Antibody substitutions against an RmlD_sub_bind domain-containing protein

The target is an RmlD_sub_bind domain-containing protein from Strongyloidea.

Target sequence, its residues written without a prefix: MTYFNEKGWENINARITLPLTFDLDQPRNLLSKIITYKEIFDLPVSISILPDCFRALLSLMEKRFGGTLNLVNPEPISLYEIVRVYKEIVDPSIDPKPIGTSSERGQTLLATKGNCALDTTLLESLEDIPKSMTSLRANFEKMRQM

Starting antibody Fv, with heavy (H:) and light (L:) chains each numbered sequentially: VH: EVKLHQSGAELVNPGASVKISCKAPGYSPKIPLLEWVKQRPGHGLEWIGEINTKRGTGNYNEKFKDKATFTADTSSNTAYMQLSSLTSDDSAVYYCAKDFGLYWGQGTTVTVSS VL: DIELTQSPSSMYASLGERVTITCKASQDIDLELNWFQQKPGKSPKTLIYHVFALEDGVPSRFSGSGSGQDYSLIISSLEFEDMGIYYCLQDDDDQFTFGGGTKLELK

Predicted starting complex, target first:
């Protein structure tokens, strides 16, 4: 009886941070918000590019993975970098300015927010997920071609 | 530059309806969202809801769901809010805003006569 | 629903004084907090968005801080033109929520 229950369904506890999608018709998503900002914090943090993360999650479910992992794209990137690359590829008319970590405001932000880089070693050992910048540029290129 | 222009002041009877306009000439088409905000005299700001001006769909604060109706006319770049079944509690200044509050209209005063 | 509680509801301050206005959220809003200034008879004006970022033309004496549920607006050295009502706003969900406002008056 207890032996049969050892093979129950597996739970995945996926830690997601800063979920990013690329549909500007959804005006409350992260991208829609930050492209309106004139000043943006330039601290590399982990992000979850949802098309990549959902694909990885489905693959983990098919493999019957159970446990907790960080479901974020490898290599942290800042919100400023996201908007800068958006400007470069999609809309050159915006003029975002970084709030650098060396500035007084940036030091206040760093002290308050902290470092939000998550380890991706487990996820990368299990799934072929693209690095943040690589995926970001590919998705912005799709947006430009539309 | 982005400037929001609202329709003029309204003096209305209890039980009537009023329609307020908000025009956003020269705004970027990439963020199709417009907010509506209420401010009663001597009170704070209160979010009524928002309209996705591209899709024509509204997202309403539950408090205002039976009071306010949002529409938009994309050809004129104008959004509308209709307030129905007016009472003295509806006497307020009503604002439109875009880009999550970065740009505001000048306000429209609605006065419901007693 | 998320609620924002501002403190104080009103205050008097002297020119050159450091002023702190607080905004407490009923839950963690993950830095999705903006600050607005409203002068009598005028529309609200954005001061600070995303907790820390100053809008163009806002003097550097304004700053923001906070995380989680607890946020502050700081005026390092009060000037006459800073009189008015200050509001916080959260947009971390499908809704805006405004704080109750803080009226700042010259002593």
């Amino acid at each position: 009886m207890t032996y049969f229950n050892e093979k129950g369904w597996e739970n995945i506890n996926a830690r997601i941070t800063l979920p990013l999608t690329f549909d500007l018709d959804q005006p409350r998503n992260l991208l829609s918000k930050i492209i309106t900002y004139k000043e943006i914090f330039d601290l590399p943090v982990s992000i979850s590019i949802l098309p990549d993360c959902f694909r990885a999650l489905l693959s983990l479910m098919e493999k019957r993975f159970g446990g907790t992992l960080n479901l974020v794209n490898p290599e942290p990137i800042s919100l400023y970098e996201i908007v800068r690359v958006y400007k470069e590829i999609v809309d050159p008319s915006i003029d975002p300015k970084p709030i650098g970590t060396s500035s007084e405001r940036g030091q206040t932000l760093l002290a308050t927010k902290g470092n939000c880089a998550l380890d991706t070693t487990l996820l990368e050992s299990l799934e072929d997920i693209p690095k943040s910048m690589t995926s970001l540029r590919a998705n912005f290129e799709k947006m430009r071609q539309m | 530059e982005v400037k929001l222009h609202q329709s003029g002041a309204e003096l209305v009877n209890p039980g009537a309806s009023v329609k307020i306009s908000c025009k956003a000439p020269g705004y970027s088409p990439k963020i199709p969202l417009l907010e509506w905000v209420k401010q009663r005299p001597g009170h704070g700001l209160e979010w009524i809801g928002e309209i996705n001006t591209k899709r024509g769909t509204g997202n309403y604060n539950e408090k205002f769901k039976d009071k306010a109706t949002f529409t938009a006319d994309t050809s004129s770049n104008t959004a509308y809010m209709q307030l129905s079944s007016l009472t003295s509690d509806d006497s307020a200044v009503y604002y439109c805003a875009k880009d999550f509050g970065l740009y505001w209209g000048q306000g429209t005063t609605v006065t419901v006569s007693s | 629903d998320i609620e924002l509680t501002q403190s104080p509801s009103s205050m008097y301050a002297s020119l050159g004084e450091r002023v702190t206005i607080t905004c407490k959220a009923s839950q963690d809003i993950d830095l999705e907090l903006n600050w607005f200034q409203q002068k009598p008879g005028k529309s609200p004006k954005t001061l600070i968005y995303h907790v820390f970022a100053l809008e163009d033309g806002v003097p550097s004496r304004f700053s923001g801080s906070g995380s989680g549920q607890d946020y502050s607006l700081i005026i390092s050295s009060l000037e006459f033109e800073d009189m008015g009502i200050y509001y916080c706003l959260q947009d971390d969900d499908d809704q805006f929520t405004f704080g109750g406002g803080t009226k700042l008056e010259l002593k």

All structures and binding outcomes here come from a model, and none is measured.

Step 1. What do H:E35K and L:H50F do to the starting design?

Result: computed binding goes down, and the starting design stays. H:E35 originally forms a salt bridge with R28, and L:H50 lies against Y37. The model cannot place the variant reliably, but a lysine facing R28 would plausibly turn attraction into repulsion.

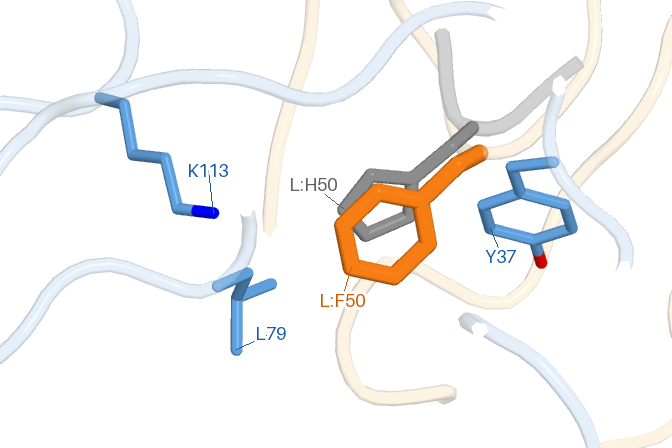
L:H50F near Y37, L79 and K113, with the old side chain gray, the new one orange and target residues blue. These views use one predicted model apiece and draw its polar contacts as dashes; some don't hold up in repeat predictions, and the text doesn't count them.

Step 2. What about H:L33F in CDR-H1 with the framework substitution L:Y49R?

Result: the pair is predicted to bind better and is kept. Where leucine reaches only P27, the broader ring covers D25, Q26 and P27. L:R49 gives up tyrosine's contacts with K38 and E39, stays against Y37 and hydrogen-bonds to T36. Elsewhere H:R55 gains a salt bridge to D25, while L:E55 loses one to K38. Either substitution could be responsible.

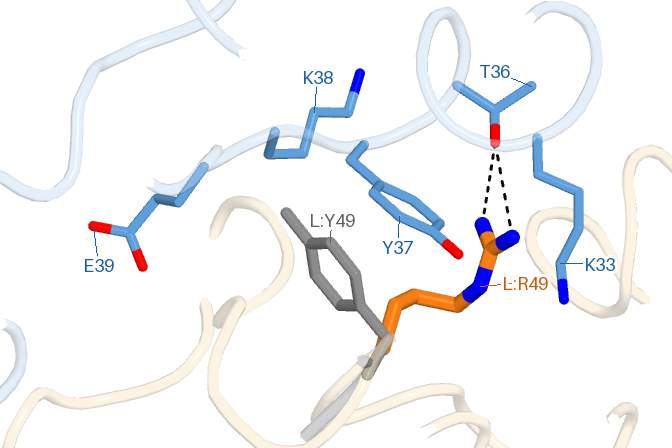
L:Y49R beside T36, Y37, K38 and E39.

Step 3. Do L:L54N and L:D92M make a difference?

Result: predicted binding is about the same, so neither is adopted. Position L:54 bonds to E39 through its backbone, which asparagine does too. L:D92 only grazes R28, so probably little is lost when methionine finds no lasting partner.

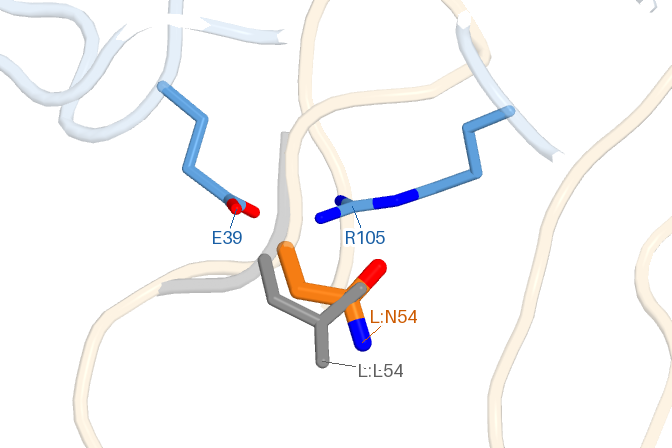
L:L54N with E39 and R105.

Step 4. How does the design respond to H:K54R and L:D94L?

Result: the modelled interaction gets stronger, and both carry forward. H:R54 preserves the salt bridge to D25, and nearby H:N52 adds a hydrogen bond to that residue. In CDR-L3, an aspartate that hardly reaches R28 becomes a leucine that rests on P27 and bonds to R28 through its backbone. A nonpolar side chain may suit the proline ring.

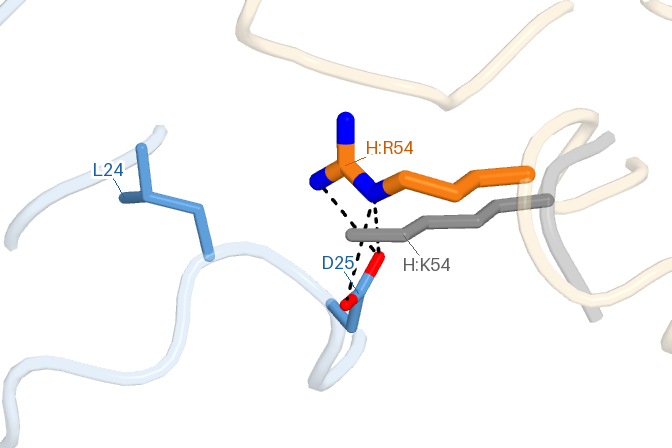
H:K54R near L24 and D25.

Step 5. What follows from L:D30T, L:L31I and L:D93S together?

Result: predicted binding is much weaker, and all are dropped. Neutral L:T30 loses the salt bridge to K113, and L:I31 only brushes that lysine, where leucine sits against it. L:S93 retains the backbone bond to R28, so the loosened hold on K113 is the likelier cause.

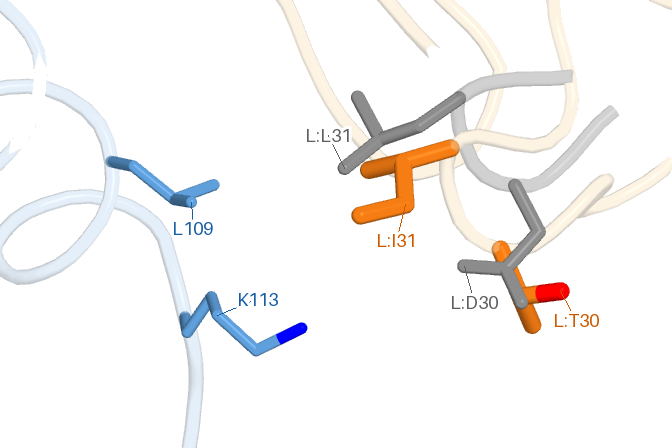
L:L31I and L:D30T with L109 and K113.

Step 6. Where do L:F52L, L:L54R and L:D91N lead?

Result: computed binding goes up, making this the best design so far. L:L52 trades T108 for I99 while keeping R105 and L109, perhaps a better hydrophobic fit. L:R54 keeps the backbone bond to E39 and lies along R105 despite their like charges. L:N91 loses the salt bridge to K33 but retains the backbone bond, and L:E32 gains packing there. The new packing may outweigh the electrostatic costs.

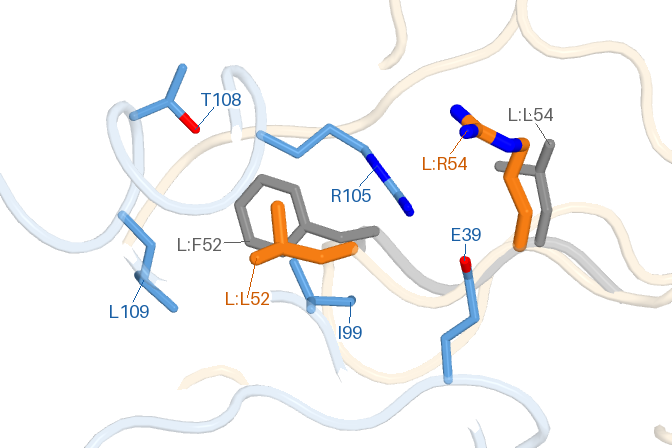
L:F52L and L:L54R among E39, I99, R105 and L109.

Step 7. Does it matter if H:N59F is paired with L:L52I?

Result: the modelled interaction hardly changes, and the step 6 design stays. Isoleucine keeps I99, L109 and the backbone bond to R105, though it no longer packs against R105. Position H:59 has little contact with the target as either residue.

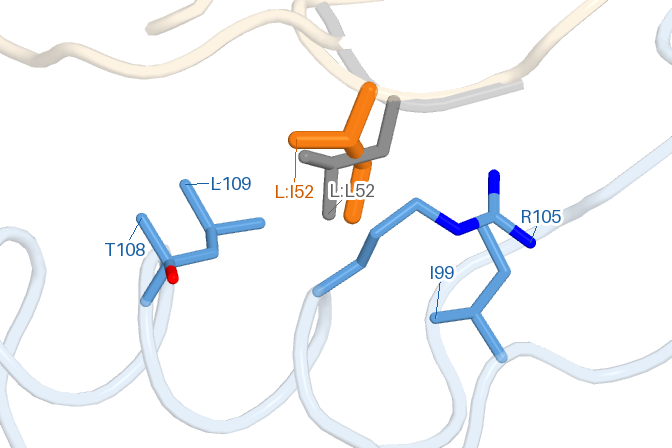
L:L52I with I99, R105, T108 and L109.

Step 8. What happens with L:E55F and L:D93W?

Result: by the model, this variant is far less likely to bind, and it is set aside. Beforehand, L:E55 skims K38 and the L:D93 backbone bonds to R28. No dependable structure emerges afterward, so it is only a guess that bulky rings are poor replacements for acids near these basic residues.

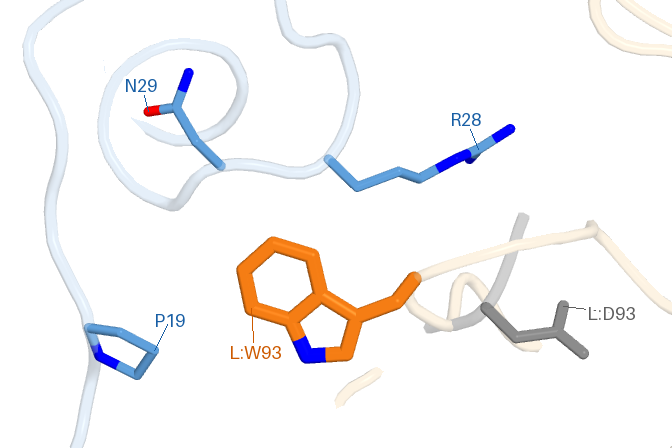
L:D93W near P19, R28 and N29.

Step 9. How do H:K30Y and L:R54N fare?

Result: computed binding goes down sharply, and neither is kept. H:K30 rests against the target's D91, a plausible charge match, whereas tyrosine finds no stable contact. L:N54 keeps the backbone bond to E39 but leaves R105. Asparagine is tolerated there in step 3, which casts suspicion on H:K30Y, although this time it replaces an arginine with packing of its own.

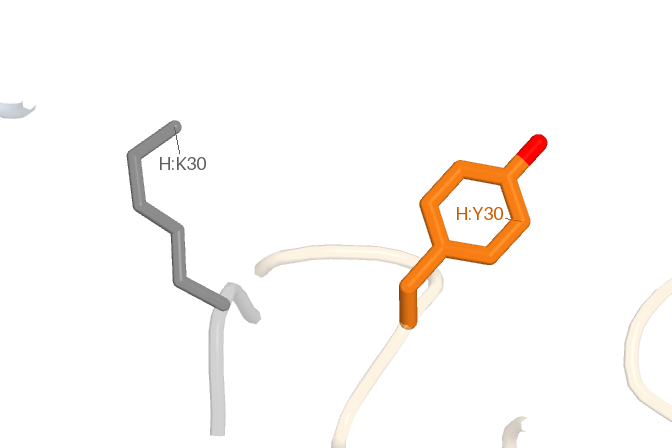
H:K30Y, with the old binder laid onto the new pose and no target residue close enough to draw.

Step 10. What does one added hydroxyl, L:F96Y, do?

Result: predicted binding stays about level, and phenylalanine remains. Tyrosine leaves R28, which also loses its salt bridge with H:E50 and its bond to L:D93, while L:L94 regains P27, a contact lost in step 6. The contacts do not explain why these losses cost so little.

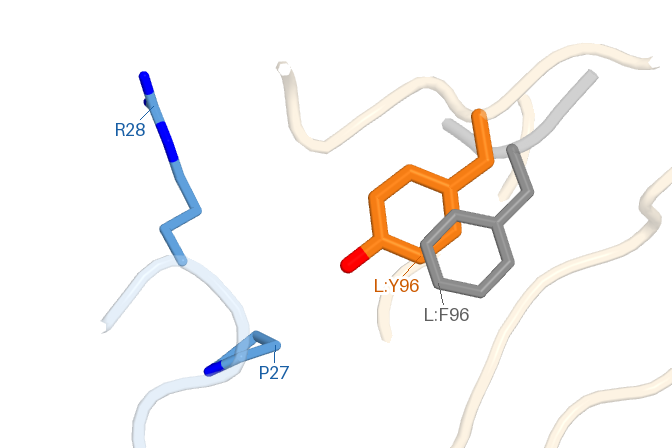
L:F96Y beside P27 and R28.

Step 11. And H:P32R with L:E55Y?

Result: the design is predicted to bind much worse, so both are discarded. Each firms up a marginal contact, H:R32 with L24 and L:Y55 with K38. However, H:K30 loses the target's D91, and H:I31 loses L24 and I35. Proline may hold CDR-H1 in shape for its neighbours, or an acid at L:55 may matter near K38.

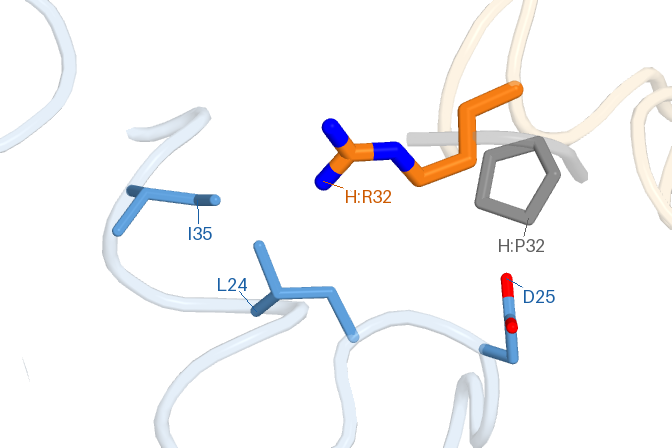
H:P32R with L24, D25 and I35.

Step 12. What comes of H:K30S, H:I31M and H:N52E?

Result: the modelled interaction gets weaker, and none is retained. H:S30 touches Y86 and hydrogen-bonds to the target's D91, but H:M31 exchanges L24, S32 and I35 for T36. H:E52 replaces asparagine's hydrogen bonds to D25 with a negative charge beside that acid, a likely penalty.

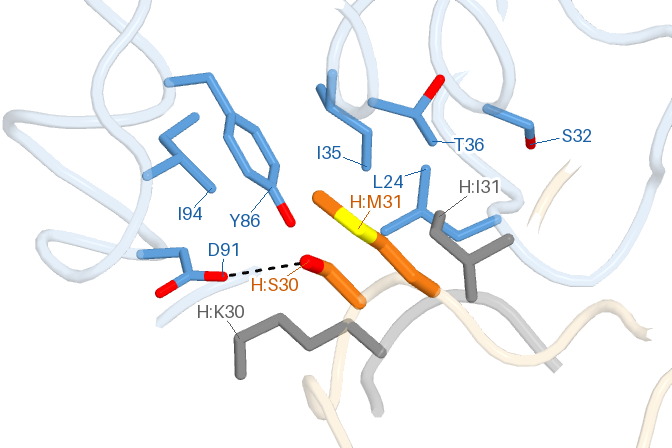
H:K30S and H:I31M among the target's L24, I35, T36, Y86 and D91.

Step 13. How about L:L31V, L:L94P and L:F96W?

Result: predicted binding is far weaker, leaving the step 6 design in place. The shorter valine scarcely reaches L109, and tryptophan loses most of phenylalanine's contact with R28. Proline keeps the backbone bond to R28, though it may constrain the loop. Poorer packing at both sites could explain the drop.

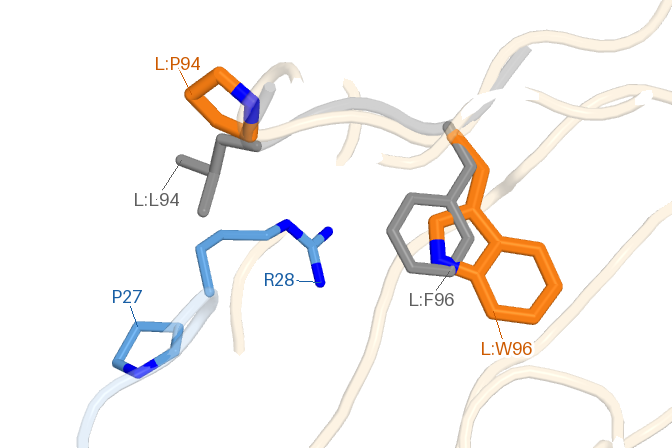
L:L94P and L:F96W with P27 and R28.

Step 14. What if the substitutions are L:L31M and L:L94I?

Result: computed binding is essentially unchanged, and neither is adopted. Methionine still lies against L109, and isoleucine preserves the backbone bond to R28. Both positions seem to accept these nonpolar residues of roughly leucine's size.

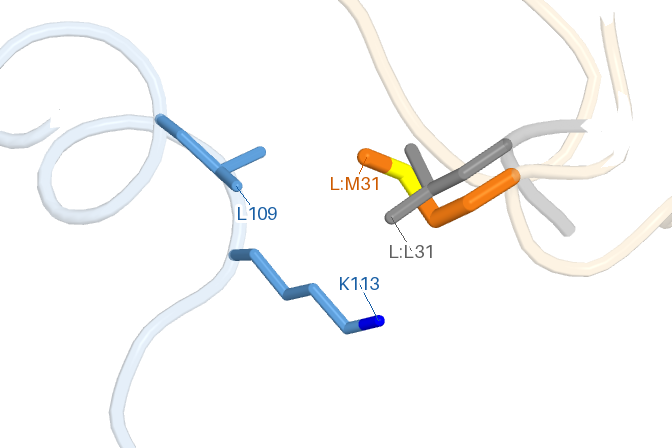
L:L31M near L109 and K113.

Step 15. What is the effect of H:F33L with H:D99E?

Result: the variant is less likely to bind, by the model, and is dropped. Leucine retreats to P27, giving up D25 and Q26, and H:N52 loses a hydrogen bond to D25. Either acid at H:99 touches T36. Together with step 2, this suggests the ring matters, though neither step isolates it.

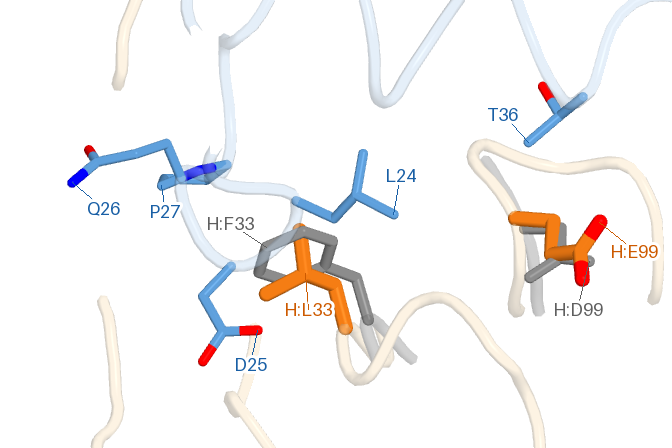
H:F33L and H:D99E with D25, Q26, P27 and T36.

Step 16. What does removing a methyl group, L:A53G, do?

Result: predicted binding is stronger, and the substitution is kept. Alanine sits against E39, whereas glycine only brushes E39, I99 and R105. The gain belongs to this substitution, but its contacts do not explain it. Glycine may let CDR-L2 settle more comfortably.

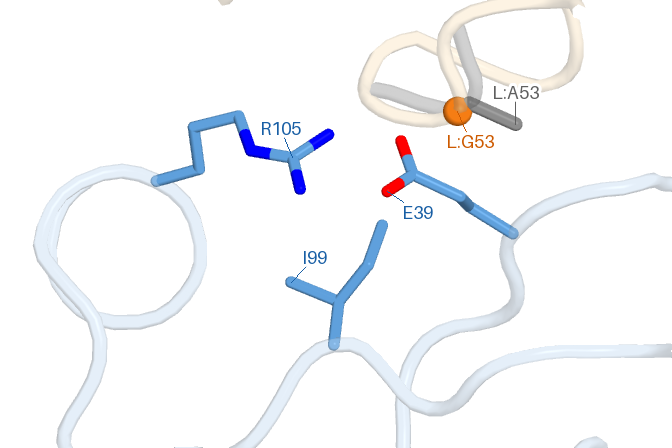
L:A53G near E39, I99 and R105.

The best design overall carries H:L33F, H:K54R, L:Y49R, L:F52L, L:A53G, L:L54R, L:D91N and L:D94L, and is predicted to bind far better than the start, with a confidently modelled interface.

Final sequence: VH: EVKLHQSGAELVNPGASVKISCKAPGYSPKIPFLEWVKQRPGHGLEWIGEINTRRGTGNYNEKFKDKATFTADTSSNTAYMQLSSLTSDDSAVYYCAKDFGLYWGQGTTVTVSS VL: DIELTQSPSSMYASLGERVTITCKASQDIDLELNWFQQKPGKSPKTLIRHVLGREDGVPSRFSGSGSGQDYSLIISSLEFEDMGIYYCLQNDDLQFTFGGGTKLELK

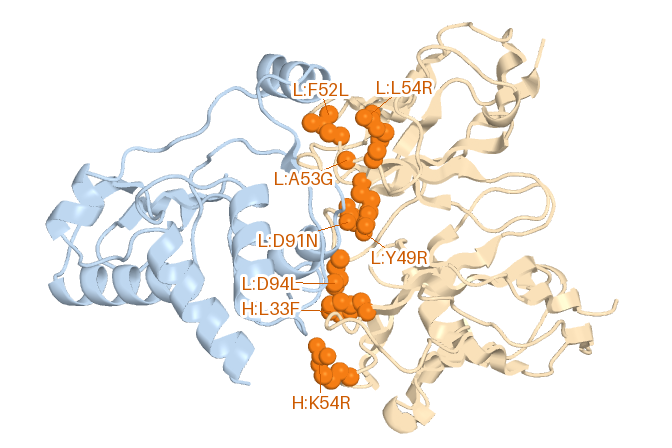
The whole final complex, with the target pale blue, the binder pale orange and side chains that differ from the start as orange spheres.

So what does this target want? Around D25 to P27, the predictions favor an aromatic ring at H:33, a neutral hydrogen-bonding residue at H:52 and positive charges at H:54 and H:55. They favor acids facing several basic residues: H:E50 for R28, L:E32 for K33, L:D56 for K38 and L:D30 for K113. Leucine-sized nonpolar side chains suit L:52 against F41, I99 and L109, L:31 against L109, and L:94 against P27. Glycine is preferred to alanine at L:53, with L:R49 bonding to T36 and the backbones of L:54 and L:91 holding E39 and K33.

The predictions disfavor a positive charge at H:35, an acid at H:52, beta-branched residues at L:31, aromatics at L:55, and disturbing H:30 to H:32 or the salt bridge to K113. These warnings come from substitutions made in combination, so each remains an inference.